Tuning a minibinder against a DUF4304 protein

The starting design is a 90-residue minibinder that lays a strand, several loops and parts of two helices against its target, a DUF4304 domain-containing protein from Bacteroidota. All structures and binding effects here are computed from modelled interfaces, not measured.

Target: MNKNDLIKLLDGIFSPLGFKRKGNNWLLNGEQLSKIVNIQRSSYSNAFYINYGYIIRALPLLNVRMHVENRLASTSKIEQKRITNLLDFEIGINKEKRLAELKVIITEKIVAQMQSINIEEELLNELRQRSHLNDISLIVKRHFNLQEEEEGEE

Starting design: MAKYSLVKIDVNGKVKILHKGESKEEIKKVLKKKLKKAKKEWDKIDNLSDLIIPIRRIFLINLETGEVFVESVMPIEPYIKFLEYLIKKV

Predicted structure:
Amino acid sequence: MNKNDLIKLLDGIFSPLGFKRKGNNWLLNGEQLSKIVNIQRSSYSNAFYINYGYIIRALPLLNVRMHVENRLASTSKIEQKRITNLLDFEIGINKEKRLAELKVIITEKIVAQMQSINIEEELLNELRQRSHLNDISLIVKRHFNLQEEEEGEE
Amino acid sequence: MAKYSLVKIDVNGKVKILHKGESKEEIKKVLKKKLKKAKKEWDKIDNLSDLIIPIRRIFLINLETGEVFVESVMPIEPYIKFLEYLIKKV
Repeated sequence: MNKNDLIKLLDGIFSPLGFKRKGNNWLLNGEQLSKIVNIQRSSYSNAFYINYGYIIRALPLLNVRMHVENRLASTSKIEQKRITNLLDFEIGINKEKRLAELKVIITEKIVAQMQSINIEEELLNELRQRSHLNDISLIVKRHFNLQEEEEGEE
Repeated sequence: MAKYSLVKIDVNGKVKILHKGESKEEIKKVLKKKLKKAKKEWDKIDNLSDLIIPIRRIFLINLETGEVFVESVMPIEPYIKFLEYLIKKV
């Protein structure tokens, strides 16, 4: 399995949903939010990451790919290891099995979320449910009037 | 004389120096300490937002040769794996 096989898988999932691909990015522009899916190769291994999230169209990007970024991941260590292995093409997994498992995981974890968030209020509601916002930049926090944790000592 | 610099880029794009080491042994100790801490934090994670750390990228720079090792480490697992890689490269 190679990068082109992963691209074809993602095309098969996201093109029917209206996403347009440019390079390693799939983009769907809405009125308030753009949705983006990205594949990223590790700089030191043959592993890939699948990133996904939202661009707030009212805000400048300022050298980031998206304003709110998530990565395909799991809190289950067993499931996380499987995701990692499925995206590491040096790991010997049957190509058809790998693609089928990735399709299920991507559909359940990425597509389902992205279909539920289409406007800024829905994105804000998701951010409010998080245990922390340490991964969210100041420009996004200020836009939504979220708490700025500037007790950043240390 | 520092020979190594460990640097991060945070969520706002700000560059912060985490450590300057004078020897391979010193920087390796720092990397091992960070690895141990990261593994303990990984064991505590109960929800997806806790998987994400406030580090977009981390760099190890060899100041004598100019060699740079860099990775995007936003989730804690890539951070752990990159630390393991760096320990072997030093």

The binder's fourth strand meets the target's Ser42 to Tyr44 loop, while its second helix rests on target Tyr44, Tyr49, Gln80 and Thr84. Its first helix reaches target Lys77, and its loops cover much of the target's Arg130 to Leu138 stretch. Every swap is in the binder, and each variant is built on the best design so far, called the reference.

1. The swaps p.Val11Gln and p.Glu71Gln come together. Val11, in a loop, rests against target Asp135, while Glu71, on the fourth strand, hydrogen-bonds to target Ser42, Ser43 and Tyr49. Computationally, this variant binds far less favorably than the starting design, which remains the reference. No reliable pose emerges. Losing the glutamate's charge may weaken its hydrogen bonds, but either swap could be responsible.

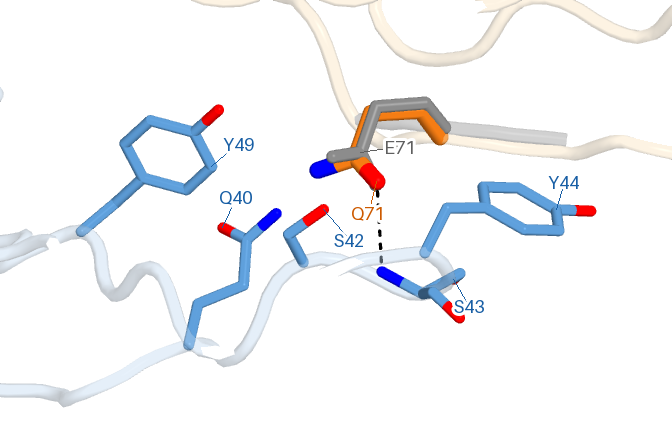
The p.Glu71Gln swap, with the old side chain gray, the new one orange, and target Gln40, Ser42, Ser43, Tyr44 and Tyr49 blue. Throughout, dashed lines are the polar contacts of just the one model drawn; the text counts only contacts that most of the models share.

2. The swap p.Ile52Pro changes a loop residue that lies against target Asp135. The model says it greatly weakens the interface, so it is dropped. The binder cannot be placed with confidence, leaving no contacts to explain the result. Proline restricts the backbone, which might unsettle the loop in this particular version of the design.

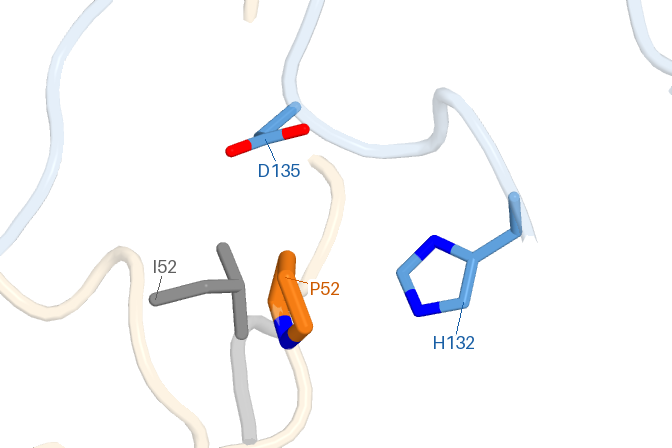
The p.Ile52Pro swap beside target His132 and Asp135.

3. In the first helix, p.Glu41Ala replaces a residue with no lasting target contact. It seems to enhance predicted affinity, and the variant becomes the reference. Ala41 makes no steady contact either, so the benefit is probably indirect. Alanine favors helices and might steady the neighboring binder residues Trp42 and Asp43, which both meet target Lys77.

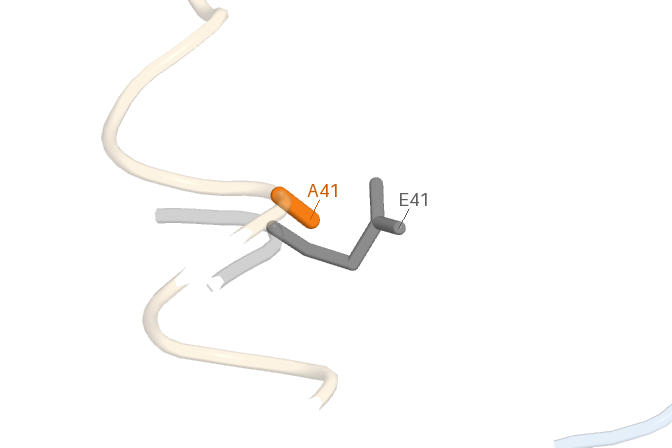
The p.Glu41Ala swap, with no target residue near enough to draw.

4. This variant pairs p.Glu71Asn with p.Pro75Gln. Binder Glu71 bonds to target Ser42, Ser43 and Tyr49, and loop residue Pro75 leans on target Arg71. Relative to the reference, the pair makes a poorer predicted binder and is set aside. Gln75 still touches the arginine, but Asn71 keeps only a hydrogen bond to target Ser43 and contact with target Tyr44. Binder Val70 also loses its backbone bond to that serine. Asparagine may be too short to span the site, though the two swaps are not separated here.

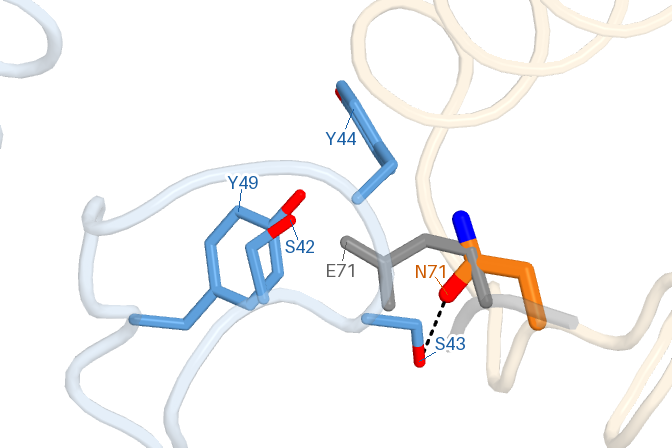
The p.Glu71Asn swap among target Ser42, Ser43, Tyr44 and Tyr49.

5. The swap p.Asn47Asp puts a negative charge on a loop residue that hydrogen-bonds to target Ser131. This variant is expected to show weaker binding than the reference and is not kept. Asp47 retains the bond, while binder Ile45 gains contact with target Thr75 and binder Lys81 leaves target Thr84. These shifts offer no clear explanation, although partly burying a charge could be costly.

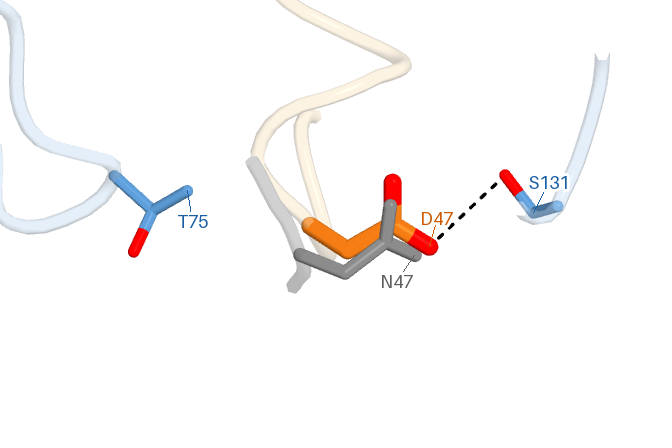
The p.Asn47Asp swap near target Thr75 and Ser131.

6. The swaps p.Ser72Asp and p.Lys81Arg alter the fourth strand and second helix. Ser72 hydrogen-bonds to target Arg71 through both backbone and side chain, and Lys81 lies against target Thr84. Computationally, the variant binds far more favorably than the reference, and both swaps carry forward. Asp72 keeps the backbone bond and now touches and hydrogen-bonds to target Gln40. Arg81 stays on the threonine, and binder Asn12 picks up target Ser137. The new bond to the glutamine's amide is a plausible contributor, but neither swap can take the credit alone.

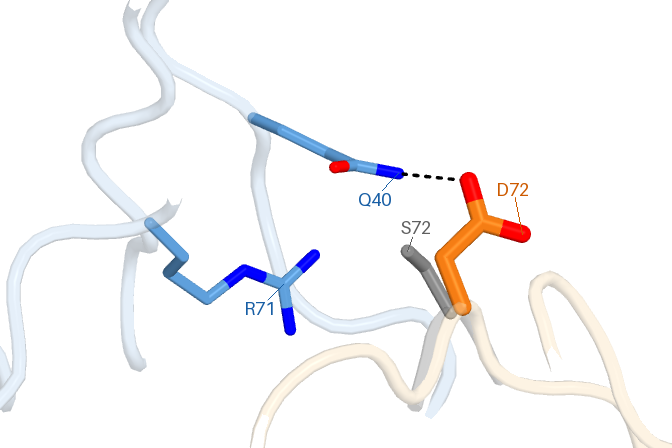
The p.Ser72Asp swap with target Gln40 and Arg71.

7. With p.Glu71Met, the glutamate bonded to target Ser42, Ser43 and Tyr49 changes on its own. The model says the interface weakens severely, and the reference stands. There is no trustworthy pose to inspect. Methionine has similar reach but cannot accept hydrogen bonds as a carboxylate does. Together with the glutamine and asparagine variants, this suggests that the target's cluster of hydroxyl groups favors a long, acidic partner.

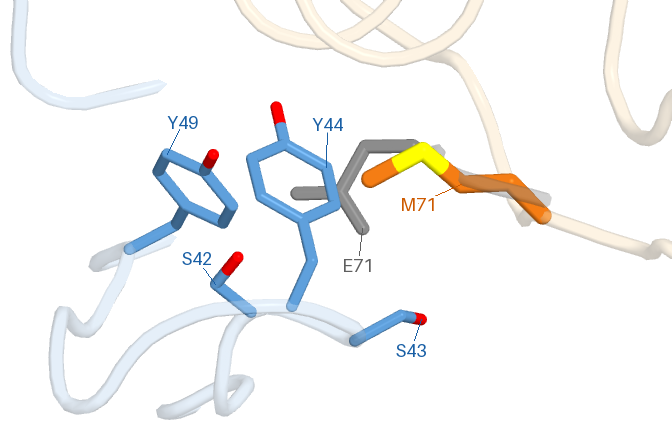
The p.Glu71Met swap among target Ser42, Ser43, Tyr44 and Tyr49.

8. In the second helix, p.Glu77Gly replaces a side chain that rests on target Gln80 and hydrogen-bonds to target Thr84. It seems to diminish predicted affinity sharply and is discarded. Gly77 holds no steady contact, and among other shifts, binder Leu51 lets go of target Ser74 and Thr75. Glycine probably costs twice, removing an interacting side chain and loosening the helix.

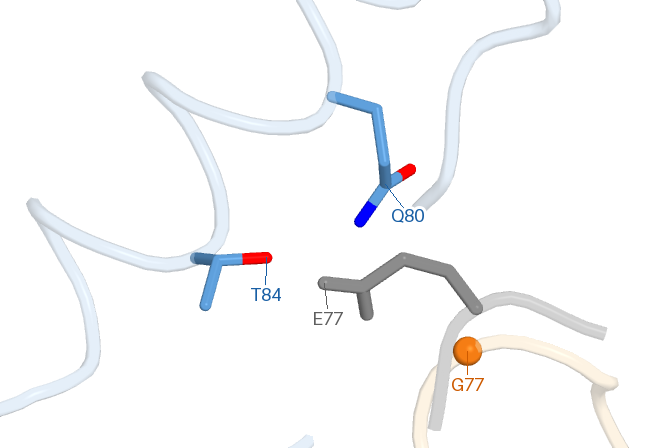
The p.Glu77Gly swap opposite target Gln80 and Thr84.

9. The swap p.Glu77Ser puts a small polar residue in place of the same glutamate, the partner of target Gln80 and Thr84. Relative to the reference, it makes a poorer binder in the prediction, so Glu77 stays. Ser77 touches the glutamine but has no bond to the threonine, and binder Ile45 gains target Thr75. Serine is probably too short to do the whole job, which fits a loss milder than glycine's.

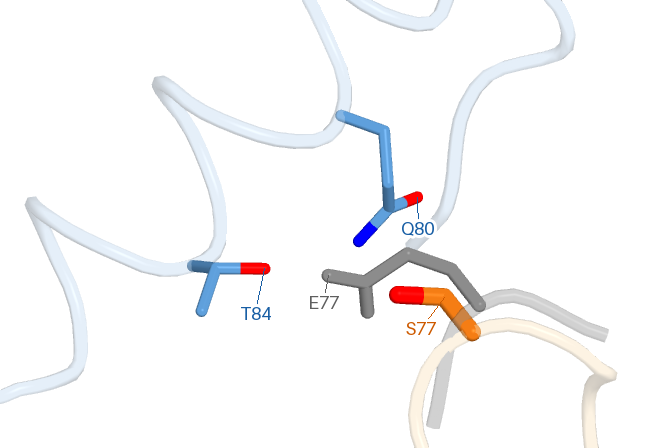
The p.Glu77Ser swap opposite target Gln80 and Thr84.

10. On the first strand, p.Asp10Asn neutralizes a residue with no consistent target contact. The variant is predicted to show stronger binding than the reference and takes its place. Asn10 only grazes target Glu151, and binder Lys37 gains a hydrogen bond to the backbone of target Glu154. Among other changes, binder Met74 trades target Glu69 for Asp135. Removing a negative charge may ease repulsion from the target's acidic tail.

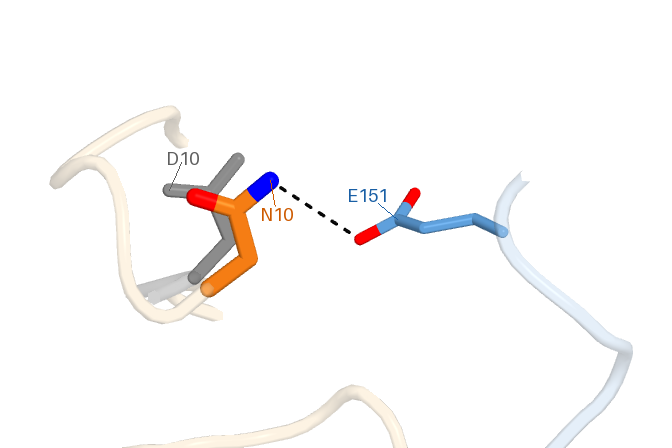
The p.Asp10Asn swap near target Glu151.

11. The swap p.Ile52Pro returns on the updated reference, where Ile52 still lies against target Asp135. Computationally, this variant binds comparably to the reference and is not adopted. Pro52 keeps the contact and binder Pro54 gains target Asn134, while binder Lys37 loses its bond to the target's tail. The same swap was very damaging in the starting design, so its effect apparently depends on the surrounding sequence.

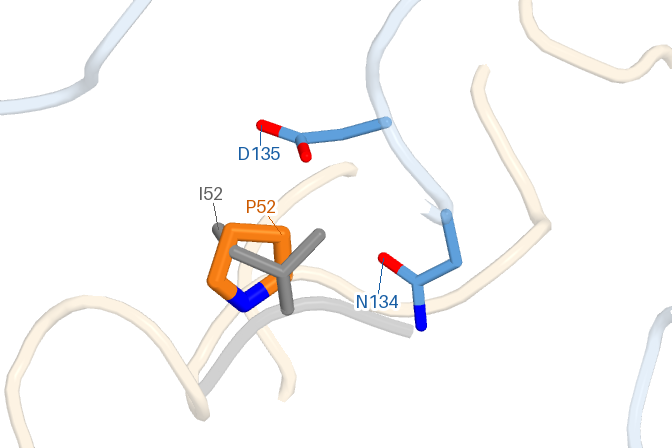
The p.Ile52Pro swap beside target Asn134 and Asp135.

12. In the first helix, p.Trp42Glu exchanges a large aromatic ring, resting on target Lys77 and Gln80, for an acid. The model says the interface is about as strong as before, and the reference is unchanged. Glu42 touches only the lysine, and binder Asp50 loses its hydrogen bond to target Ser131. Either the ring contributes little, or a negative charge near the lysine makes up the difference.

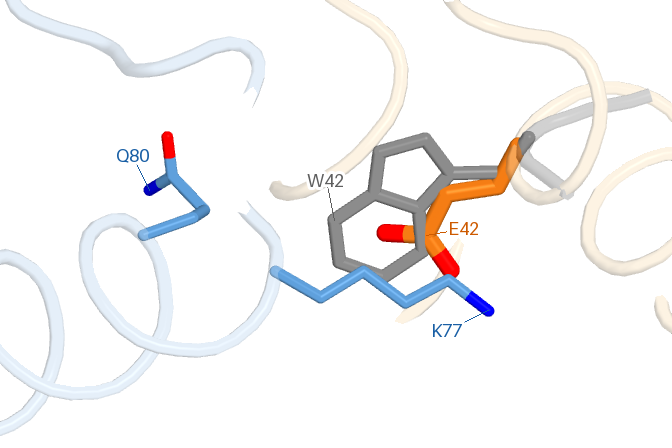
The p.Trp42Glu swap with target Lys77 and Gln80.

13. The swap p.Pro75Asn changes the loop proline that leans on target Arg71. It seems to enhance modelled affinity and joins the reference. Asn75 merely brushes target Arg71 and Ala73, but binder Val73 gains a backbone hydrogen bond to that arginine, and binder Met74 regains target Glu69. Some links to the target's tail disappear. A more flexible loop may let the neighboring backbone settle against the target. Glutamine here earlier came with a Glu71 swap, which could have masked any similar benefit.

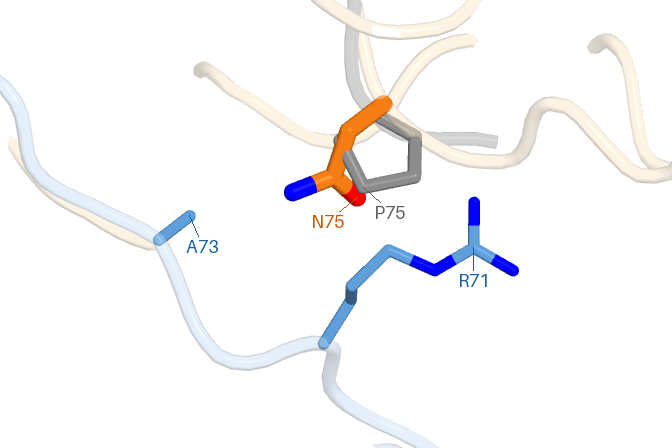
The p.Pro75Asn swap near target Arg71 and Ala73.

14. On the third strand, p.Arg56Lys alters the residue that forms a salt bridge with target Glu69. Relative to the reference, it makes an equivalent predicted binder, and arginine stays. Lys56 forms the same bridge, suggesting that the positive charge matters more than the shape of the group carrying it.

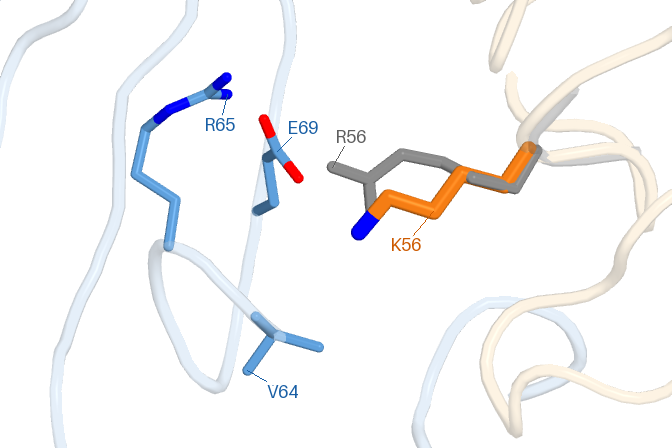
The p.Arg56Lys swap with target Val64, Arg65 and Glu69.

15. The swap p.Val70Glu changes a fourth-strand residue whose backbone hydrogen-bonds to target Ser43. The variant is expected to bind on par with the reference and is not carried forward. Glu70 makes only glancing contact with the serine. The contacts do not explain why this costs so little, though binder Glu71 next door may suffice to hold that target loop.

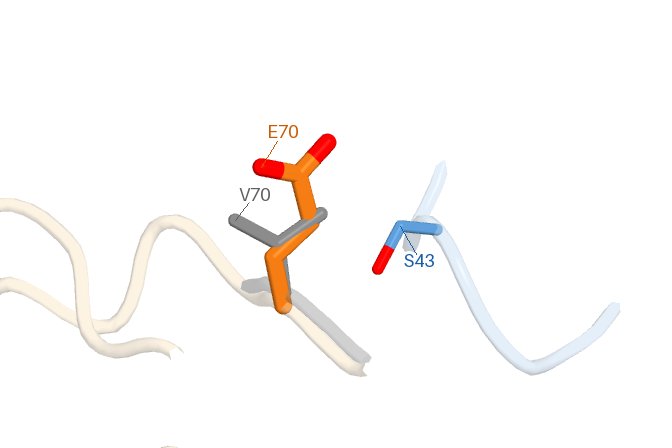
The p.Val70Glu swap beside target Ser43.

16. This variant combines p.Asn10Asp, restoring the original residue, with p.Lys14Glu on the second strand. Asn10 skims target Glu151, and Lys14 lies against it. Computationally, the pair binds comparably to the reference, which is retained. Neither new acid keeps a steady target contact, while binder Asp50 gains a hydrogen bond to target His132. Gains elsewhere may compensate, but the result cautions against explaining the earlier benefit of Asn10 by charge alone.

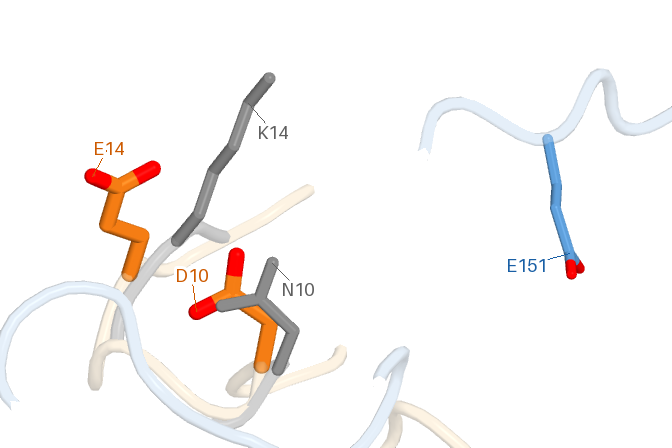
The p.Lys14Glu and p.Asn10Asp swaps near target Glu151.

The best design overall is variant 13, which carries p.Asp10Asn, p.Glu41Ala, p.Ser72Asp, p.Pro75Asn and p.Lys81Arg. It is predicted to bind far better than the starting design, with a confidently modelled interface.

Final design: MAKYSLVKINVNGKVKILHKGESKEEIKKVLKKKLKKAKKAWDKIDNLSDLIIPIRRIFLINLETGEVFVEDVMNIEPYIRFLEYLIKKV

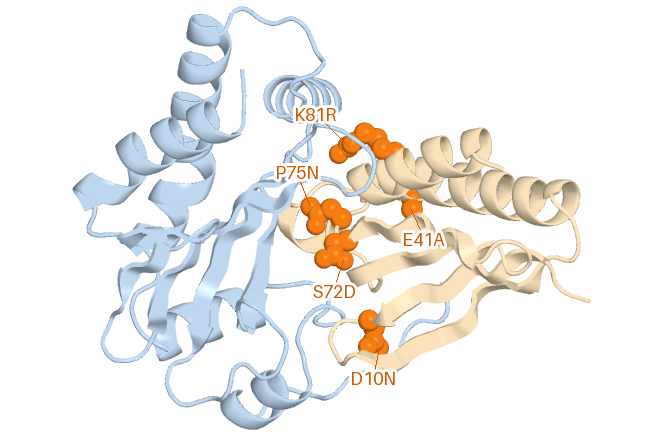
The whole final complex, with the target pale blue, the binder pale orange, and side chains that differ from the start as orange spheres.

The predictions favor a binder with well-placed acids along its fourth strand and second helix. Glutamate at position 71 reaches target Ser42, Ser43 and Tyr49, and glutamate at 77 spans target Gln80 and Thr84. Aspartate at 72, facing target Gln40, is favored as a pair with arginine at 81. Asparagine at 75 is preferred to proline, apparently helping the nearby backbone bond to target Arg71. At the margins, alanine at 41 and asparagine at 10 each improve on an acid.

Either arginine or lysine at binder position 56 serves target Glu69, and positions 42 and 70 accept glutamate. The predictions argue against replacing binder Glu71, shortening Glu77 or putting aspartate at 47, and they tolerate proline at 52 in only one of the two sequence settings tried.